# Recognizing a charged loop surface on MraZ

A surface rich in charged side chains is already well served by water, so a binder must repay the cost of drying it with well-placed charges, hydrogen bonds and close packing. The site on MraZ, a transcriptional regulator from Halalkalibacterium halodurans, poses this problem to an antibody Fv: acidic and basic residues lie intermixed, mostly on loops, with some on helix and strand.

Target sequence: MFMGEYRHNVDEKGRMIIPAKFREELGETFVVTRGLDRCLFVYPQVEWKKLEESLKNLPFTKKDARAFTRFFFSGATECELDKQGRVNIASPLREFAQLKKECVVIGVSNRVEIWSKELWEEYFAESEESFSEIAENIVDFDL

Starting design: VH: EVQLQESGAELMKPGASVKISCKATGYTKLLKHREWIKQRPGHSLEWIGEIKINTNDEYYNEKVKGKVTFTADASSNTAYMQLSSLTSEDSAVYYCARMNFFSYYWGQGTTLTVSS VL: DIELTQSPATLSVTPGDSVSLSCRASQSIEEDLHWYQQKSHESPRLLIKYANKLASGIPSRFSGSGSGTDFTLSINSVETEDFGVYFCQQLHDDETTFGGGTKLDIK

The two are predicted to dock like this:
Amino acid sequence: MFMGEYRHNVDEKGRMIIPAKFREELGETFVVTRGLDRCLFVYPQVEWKKLEESLKNLPFTKKDARAFTRFFFSGATECELDKQGRVNIASPLREFAQLKKECVVIGVSNRVEIWSKELWEEYFAESEESFSEIAENIVDFDL
Amino acid sequence: EVQLQESGAELMKPGASVKISCKATGYTKLLKHREWIKQRPGHSLEWIGEIKINTNDEYYNEKVKGKVTFTADASSNTAYMQLSSLTSEDSAVYYCARMNFFSYYWGQGTTLTVSS
Amino acid sequence: DIELTQSPATLSVTPGDSVSLSCRASQSIEEDLHWYQQKSHESPRLLIKYANKLASGIPSRFSGSGSGTDFTLSINSVETEDFGVYFCQQLHDDETTFGGGTKLDIK
């Protein structure tokens, strides 16, 4: 389970430190792909496989299901951690998420997300303002 | 099981060039780069550099620039190291390796002997 | 370049002795240090990862300690199969370097 918020820079070669707390669960290989916001989603292979299995239940004859599958899988790259615990983020993915230097890395239960600092602060500020409404719109949910 | 298999021992003359190969076998999907390490007889290990198999991004130790050239064939998961203008100081065992945060694989070593 | 200085260069011991091998870095490398064993005509064998983590399949008589600049490999009750050369390796920067080695001899 991934939890927490960490700050790391991406270097000029596209490499970024993965927080030490996330490394063992990510494992030997993991998948980085486009997120549903302007961020990157990072999945351990186990979680990536679960997502693939869930998508088998979508009606592939529906346009929206195919569009989602194409968007999500066509951007996916298998990655590994180097000796220093860094991931190399491919240039198209860095461009999609607008990763320049300062990044925010968050744990979101079954995945990790990588955001540019600027976009994360915008997202968080907007979400914080409307958080009560967001929580009330989710079905009966106990903390 | 993942294994790194290097080409066999080489006997070369000074001034020649040689190309050493490093092929990955077994579960090769995880092997995205190859590194090279030199060990002269009775000496320690010296990192030469690495190549990313799919992108051909090359990283060299500053001390070997001009001596060594890396290439790779992604379809066969094979990395190559070419040494040029051989001298007796190039006589060594050359290891290929793949090292990341979790696992470390070493080839068996390629013995290069440079003599007239 | 980050230089690693190993001492002693040679250590002669009797099986059953406990020993400590030293590796000193020229600057802080945090815990980014590995230990290897190399026997004659073999490729290096990883013993310890990141200063103090025992590698898979390595006997528990091997242990590592230290951080920053000073690191120690300890072998509790040396066995005849432990004789060989021991190297430290730093992984703190992109140009990894190795120490000069410590030869562990039987005597």

All structures and binding effects described here are predicted by computation, not measured. Numbering is sequential along each chain and follows no antibody scheme. Binder residues are marked VH or VL, and unmarked residues belong to MraZ. Each trial makes one substitution in the current lead, initially the starting design.

## Trial 1: VH F102K

VH F102K is computed to be strongly unfavorable. In CDR-H3, the phenylalanine packs against E24, G27 and E28, whereas the lysine variant yields no reliable bound structure. Nearby glutamates might seem to invite a positive charge, but this patch probably needs the broad face of a ring more.

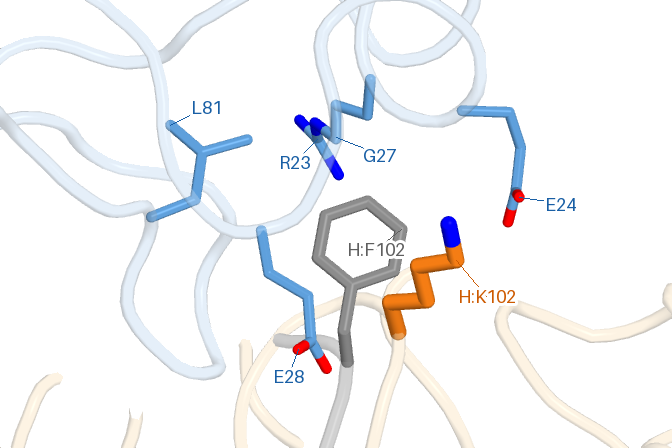
VH F102K beside R23, E24, G27, E28 and L81, with the old side chain gray, the new one orange and target residues blue. Only one of the repeated predictions is pictured each time, with dashes for its possible hydrogen bonds; the text goes by what most predictions agree on, which may be fewer bonds.

## Trial 2: VL L91I

With VL L91I, predicted affinity is higher, and the variant becomes the current lead. Both isomers of this CDR-L3 residue pack on K83 and hydrogen-bond to Q84 through their backbone. Elsewhere, VH N100 gains a hydrogen bond to E28 and VH F102 reaches L81. The β-branched isoleucine may steady its loop and subtly reseat neighboring CDR-H3.

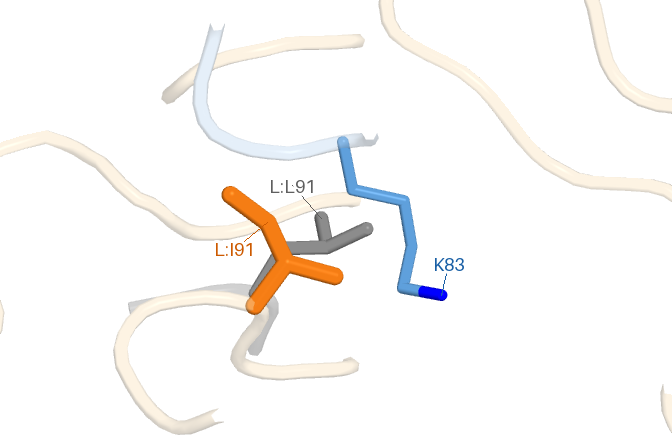
VL L91I with K83 of the target.

## Trial 3: VL D94K

The calculation heavily disfavors VL D94K. The CDR-L3 aspartate forms salt bridges with K13, R15 and R86; with lysine, the complex cannot be modelled with confidence. Reversing the charge presumably turns attraction to this basic cluster into repulsion.

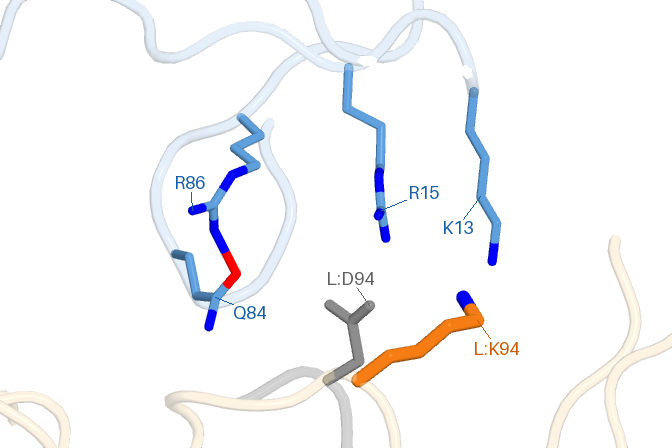
VL D94K with K13, R15, Q84 and R86.

## Trial 4: VH Y104R

The VH Y104R variant is predicted to bind more weakly. The CDR-H3 tyrosine only grazes K83, and arginine makes no lasting contact with MraZ. The losses lie elsewhere: VH K32 and VH H33 let go of E80, and VH N100 of E28. The ring may therefore help support the binding loops.

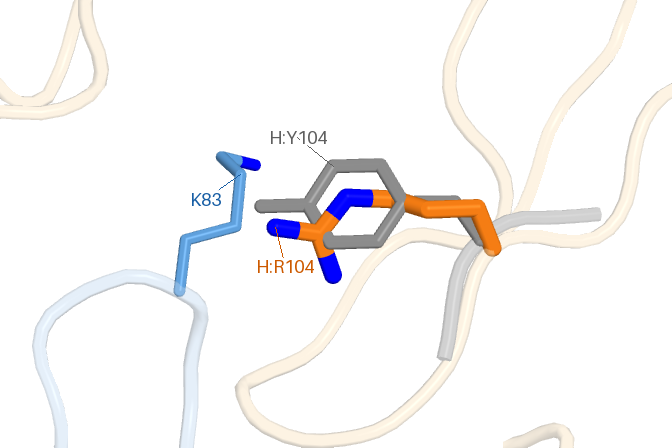
VH Y104R near K83.

## Trial 5: VH F102L

VH F102L gives a far lower predicted affinity. In the current lead, the ring lies against R23, E24, G27, E28 and L81, but leucine leaves no dependable binding geometry. Hydrophobicity alone appears insufficient, perhaps because a smaller, branched side chain cannot cover the same surface.

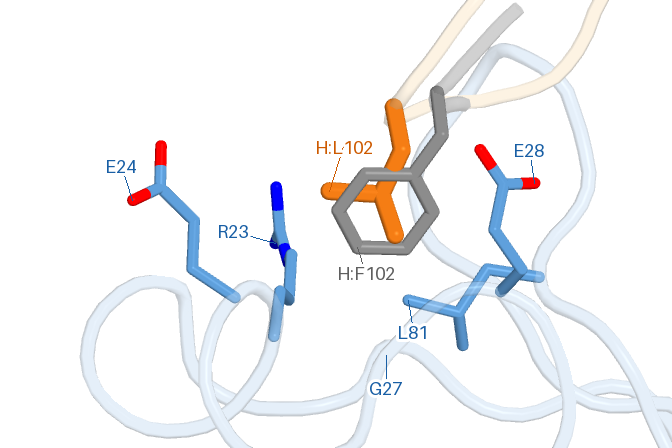
VH F102L among R23, E24, G27, E28 and L81.

## Trial 6: VH F102Y

VH F102Y is predicted to bind much more weakly. Tyrosine keeps most of the packing and hydrogen-bonds to the backbone of R23 and G27, but no longer rests on E24, and VH N100 loses its bond to E28. The hydroxyl may displace the ring or cost more to dehydrate than its new bonds return.

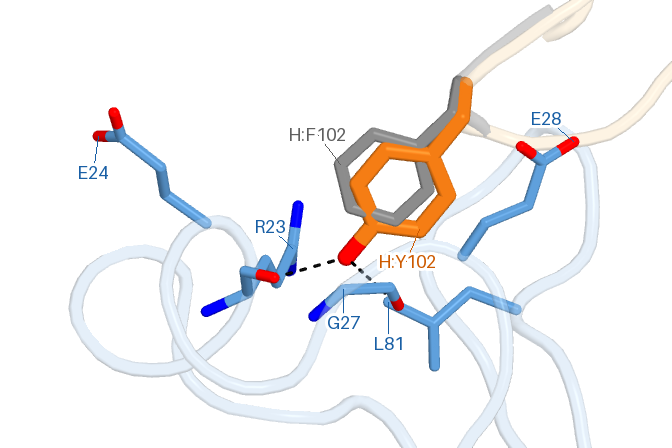
VH F102Y against R23, E24, G27, E28 and L81.

## Trial 7: VL D32Y

VL D32Y is favored by the calculation and is carried forward. The CDR-L1 aspartate has no persistent partner on MraZ, while tyrosine packs on Q84. The heavy chain also adjusts: VH K32 trades packing on E80 for a hydrogen bond to the E78 backbone, and VH R98 and VH N100 lose their polar links to E28. Replacing an idle charge with a ring that covers Q84 plausibly outweighs those losses.

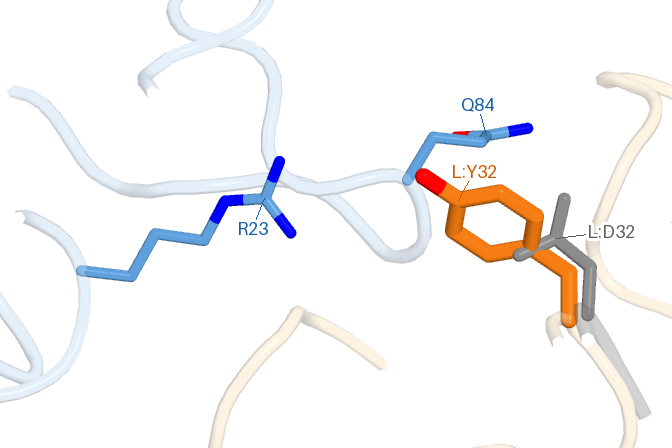
VL D32Y with R23 and Q84.

## Trial 8: VL D94L

Predicted affinity falls steeply with VL D94L. The salt bridges to R15 and R86 disappear, and leucine merely brushes Q84. VH R98 regains E28 and VH K32 shifts back from E78 to E80, without rescuing the design. Since a neutral residue also fares badly here, the negative charge itself seems to matter.

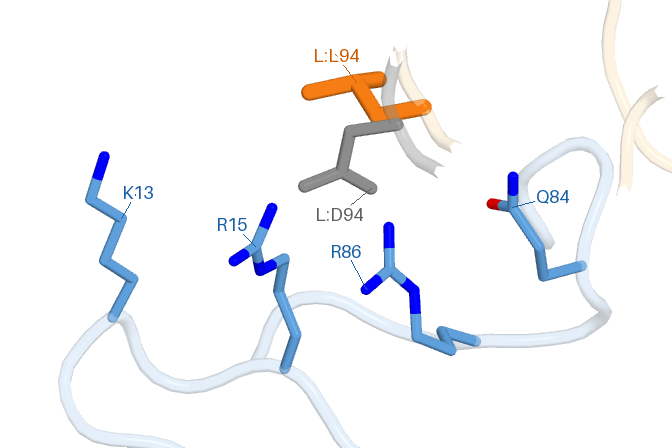
VL D94L facing K13, R15, Q84 and R86.

## Trial 9: VH K29R

VH K29R leaves predicted affinity essentially unchanged, so the current lead stands. This CDR-H1 lysine pairs with E78 in the starting design but has no stable contact in the current lead. Arginine restores the salt bridge, yet such a pair may earn little more than it costs in lost hydration and mobility.

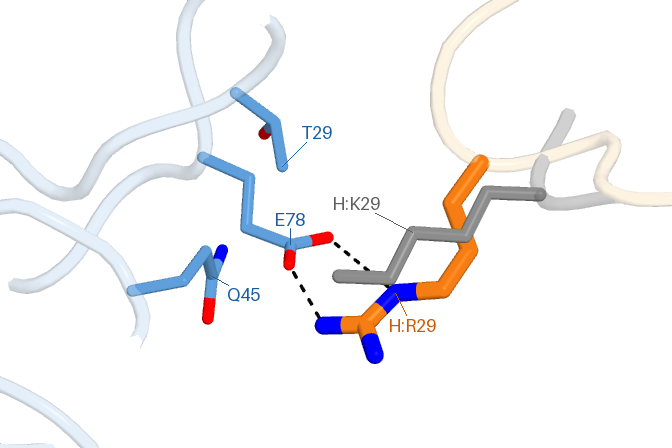
VH K29R with T29, Q45 and E78.

## Trial 10: VL D94E

The calculation disfavors VL D94E. Glutamate preserves the salt bridges to R15 and R86, and VH R98 gains one with E28, so the contacts do not explain the decline. Possibly the extra methylene makes the same pairing more strained or costlier to hold still.

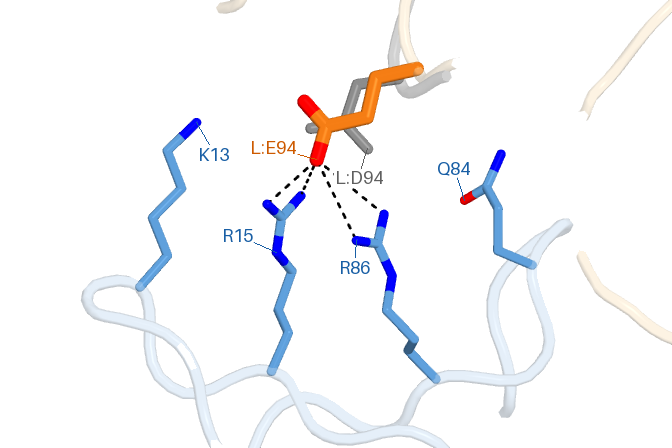
VL D94E beside K13, R15, Q84 and R86.

## Trial 11: VH N100T

VH N100T is computed to be unfavorable. The CDR-H3 asparagine hydrogen-bonds to E80, whereas threonine only skims E80, L81, D82 and K83. Its hydroxyl sits closer to the backbone than the amide does and probably cannot reach the carboxylate.

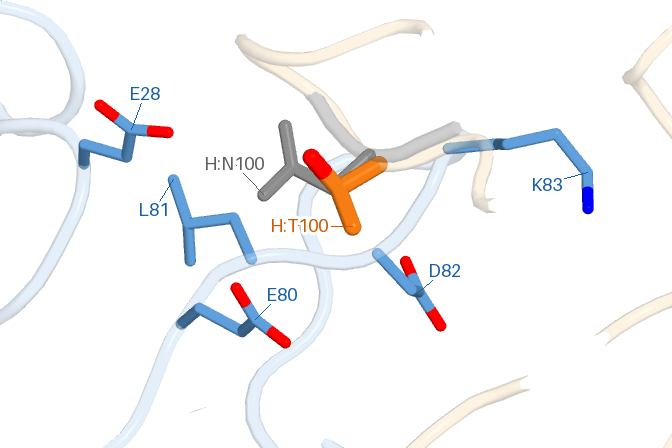
VH N100T with E28, E80, L81, D82 and K83.

## Trial 12: VH F101Y

The VH F101Y variant is predicted to bind more tightly and takes over as the current lead. Either ring in this CDR-H3 position packs on R23, L81 and G85, while the residue's backbone hydrogen-bonds to that of L81 and D82. No new contact accounts for the gain. The hydroxyl may simply suit the polar surroundings while leaving the packing intact.

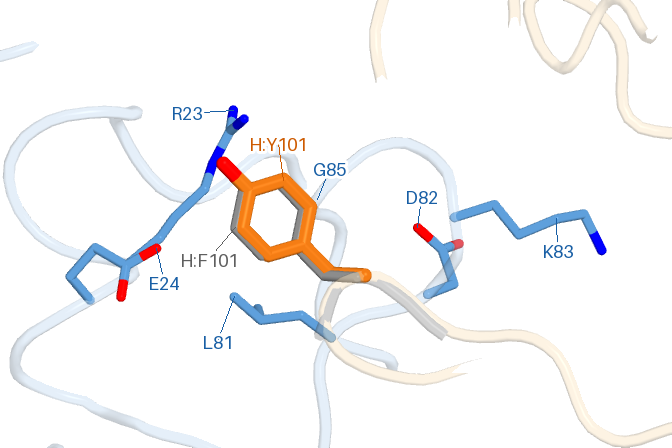
VH F101Y amid R23, E24, L81, D82, K83 and G85.

## Trial 13: VH Y104F

VH Y104F is computed to be neutral and is not retained. The glancing contact with K83 fades, and a backbone hydrogen bond to Q84 passes from VL H92 to VL D93. Together with the arginine result, this suggests that the ring is useful and its hydroxyl dispensable.

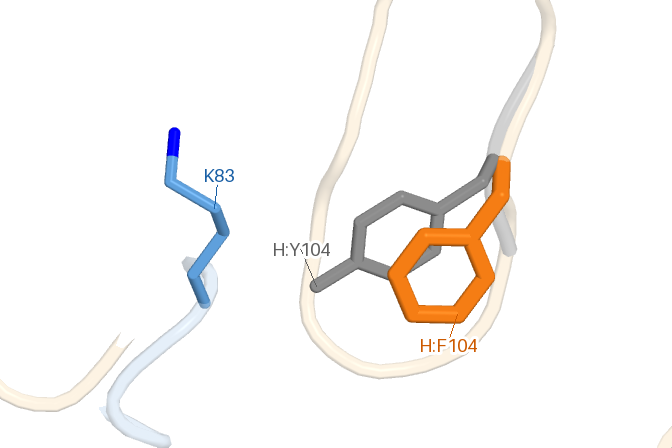
VH Y104F alongside K83.

## Trial 14: VH S103D

Predicted affinity is about the same with VH S103D, and serine stays. Its hydrogen bond from CDR-H3 to E28 gives way to a carboxylate close to the like charges of E28 and E80, while VH N100 gains packing on D82. That packing, or screening by water, may offset the expected repulsion.

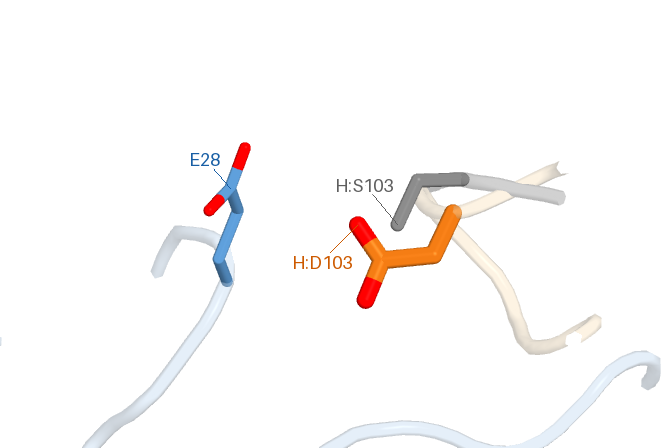
VH S103D next to E28.

## Trial 15: VH F102Y

VH F102Y, now in a lead containing VL Y32 and VH Y101, is disfavored by the calculation, though less severely than before. Tyrosine hydrogen-bonds to the R23 backbone and packs on G27 and E28, but again gives up E24. The repeated loss suggests that the hydroxyl disturbs the ring's fit.

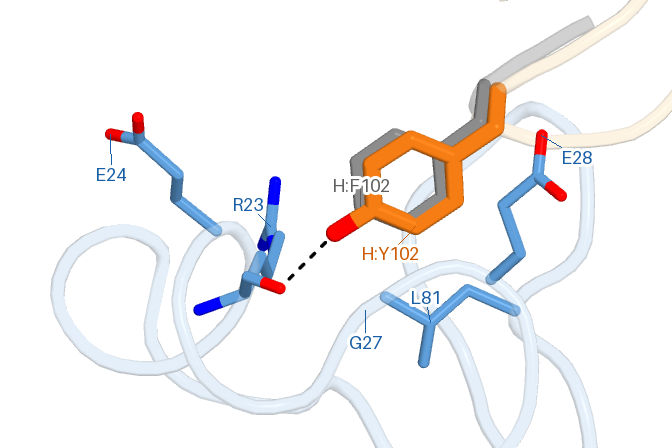
VH F102Y with R23, E24, G27, E28 and L81.

## Trial 16: VH L30I

The calculation is indifferent to VH L30I, and the current lead is kept. The CDR-H1 leucine packs on T29, while isoleucine has no consistent contact with MraZ. That packing apparently contributes little.

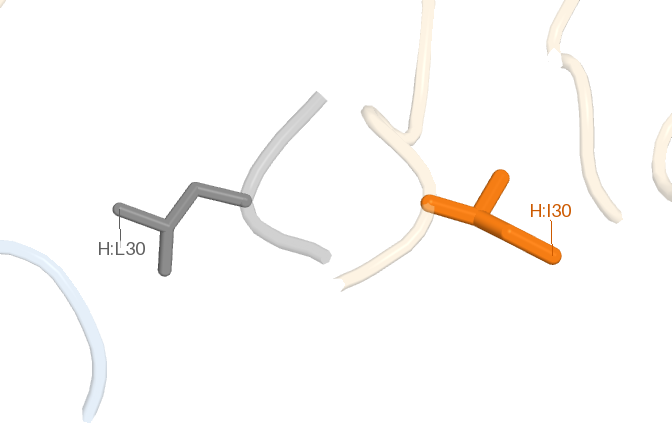
VH L30I, with the old binder laid onto the new pose and no target residue near enough to be drawn.

## Trial 17: VH L30T

VH L30T makes no appreciable difference to predicted affinity, so leucine remains. Threonine packs on T29 as leucine does. Acceptance of a smaller, polar side chain reinforces the impression of a permissive position.

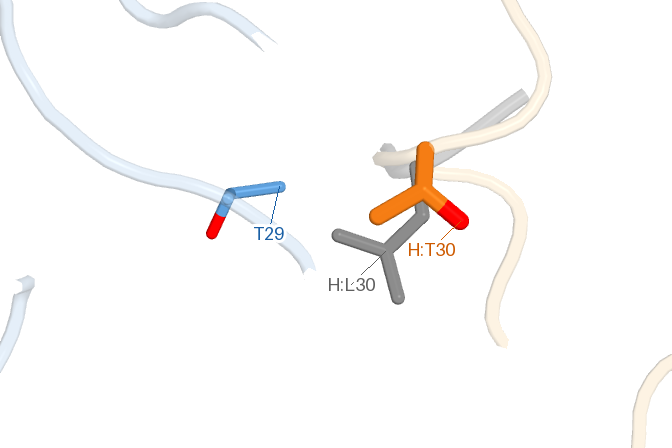
VH L30T beside T29.

## What MraZ asks of a binder

The best design combines VL L91I, VL D32Y and VH F101Y. Its predicted affinity is far higher than that of the starting design, and its interface is modelled with confidence.

Final design: VH: EVQLQESGAELMKPGASVKISCKATGYTKLLKHREWIKQRPGHSLEWIGEIKINTNDEYYNEKVKGKVTFTADASSNTAYMQLSSLTSEDSAVYYCARMNYFSYYWGQGTTLTVSS VL: DIELTQSPATLSVTPGDSVSLSCRASQSIEEYLHWYQQKSHESPRLLIKYANKLASGIPSRFSGSGSGTDFTLSINSVETEDFGVYFCQQIHDDETTFGGGTKLDIK

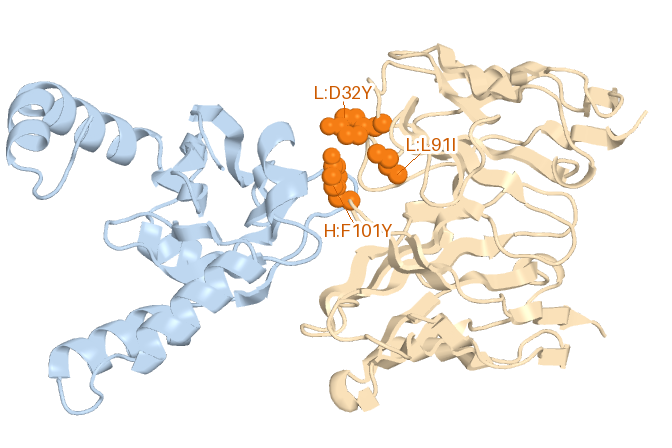
The whole final complex, with MraZ pale blue, the binder pale orange and side chains that differ from the start as orange spheres.

The predictions favor a pair of aromatic residues in CDR-H3: tyrosine at VH 101, against R23, L81 and G85, and phenylalanine at VH 102, over E24, G27 and E28. Beside them, asparagine is preferred to threonine at VH 100 for bonding to E80, and VH 104 does better with a ring than with arginine.

On the light chain, they favor aspartate at VL 94 for R15 and R86, isoleucine at VL 91 against K83, and tyrosine at VL 32 against Q84. K83 is also held by a salt bridge from VH E35, packing from VH M99 and a hydrogen bond from VL Y50 to its backbone, although these positions remain untested.

The changes computed to be most costly, and so the ones to avoid, replace phenylalanine at VH 102 or remove the negative charge at VL 94. Even the close analogues tyrosine and glutamate, respectively, are disfavored there. VH 29, VH 30 and VH 103 tolerate the substitutions tried, and an added salt bridge or hydrogen bond does not by itself ensure higher predicted affinity.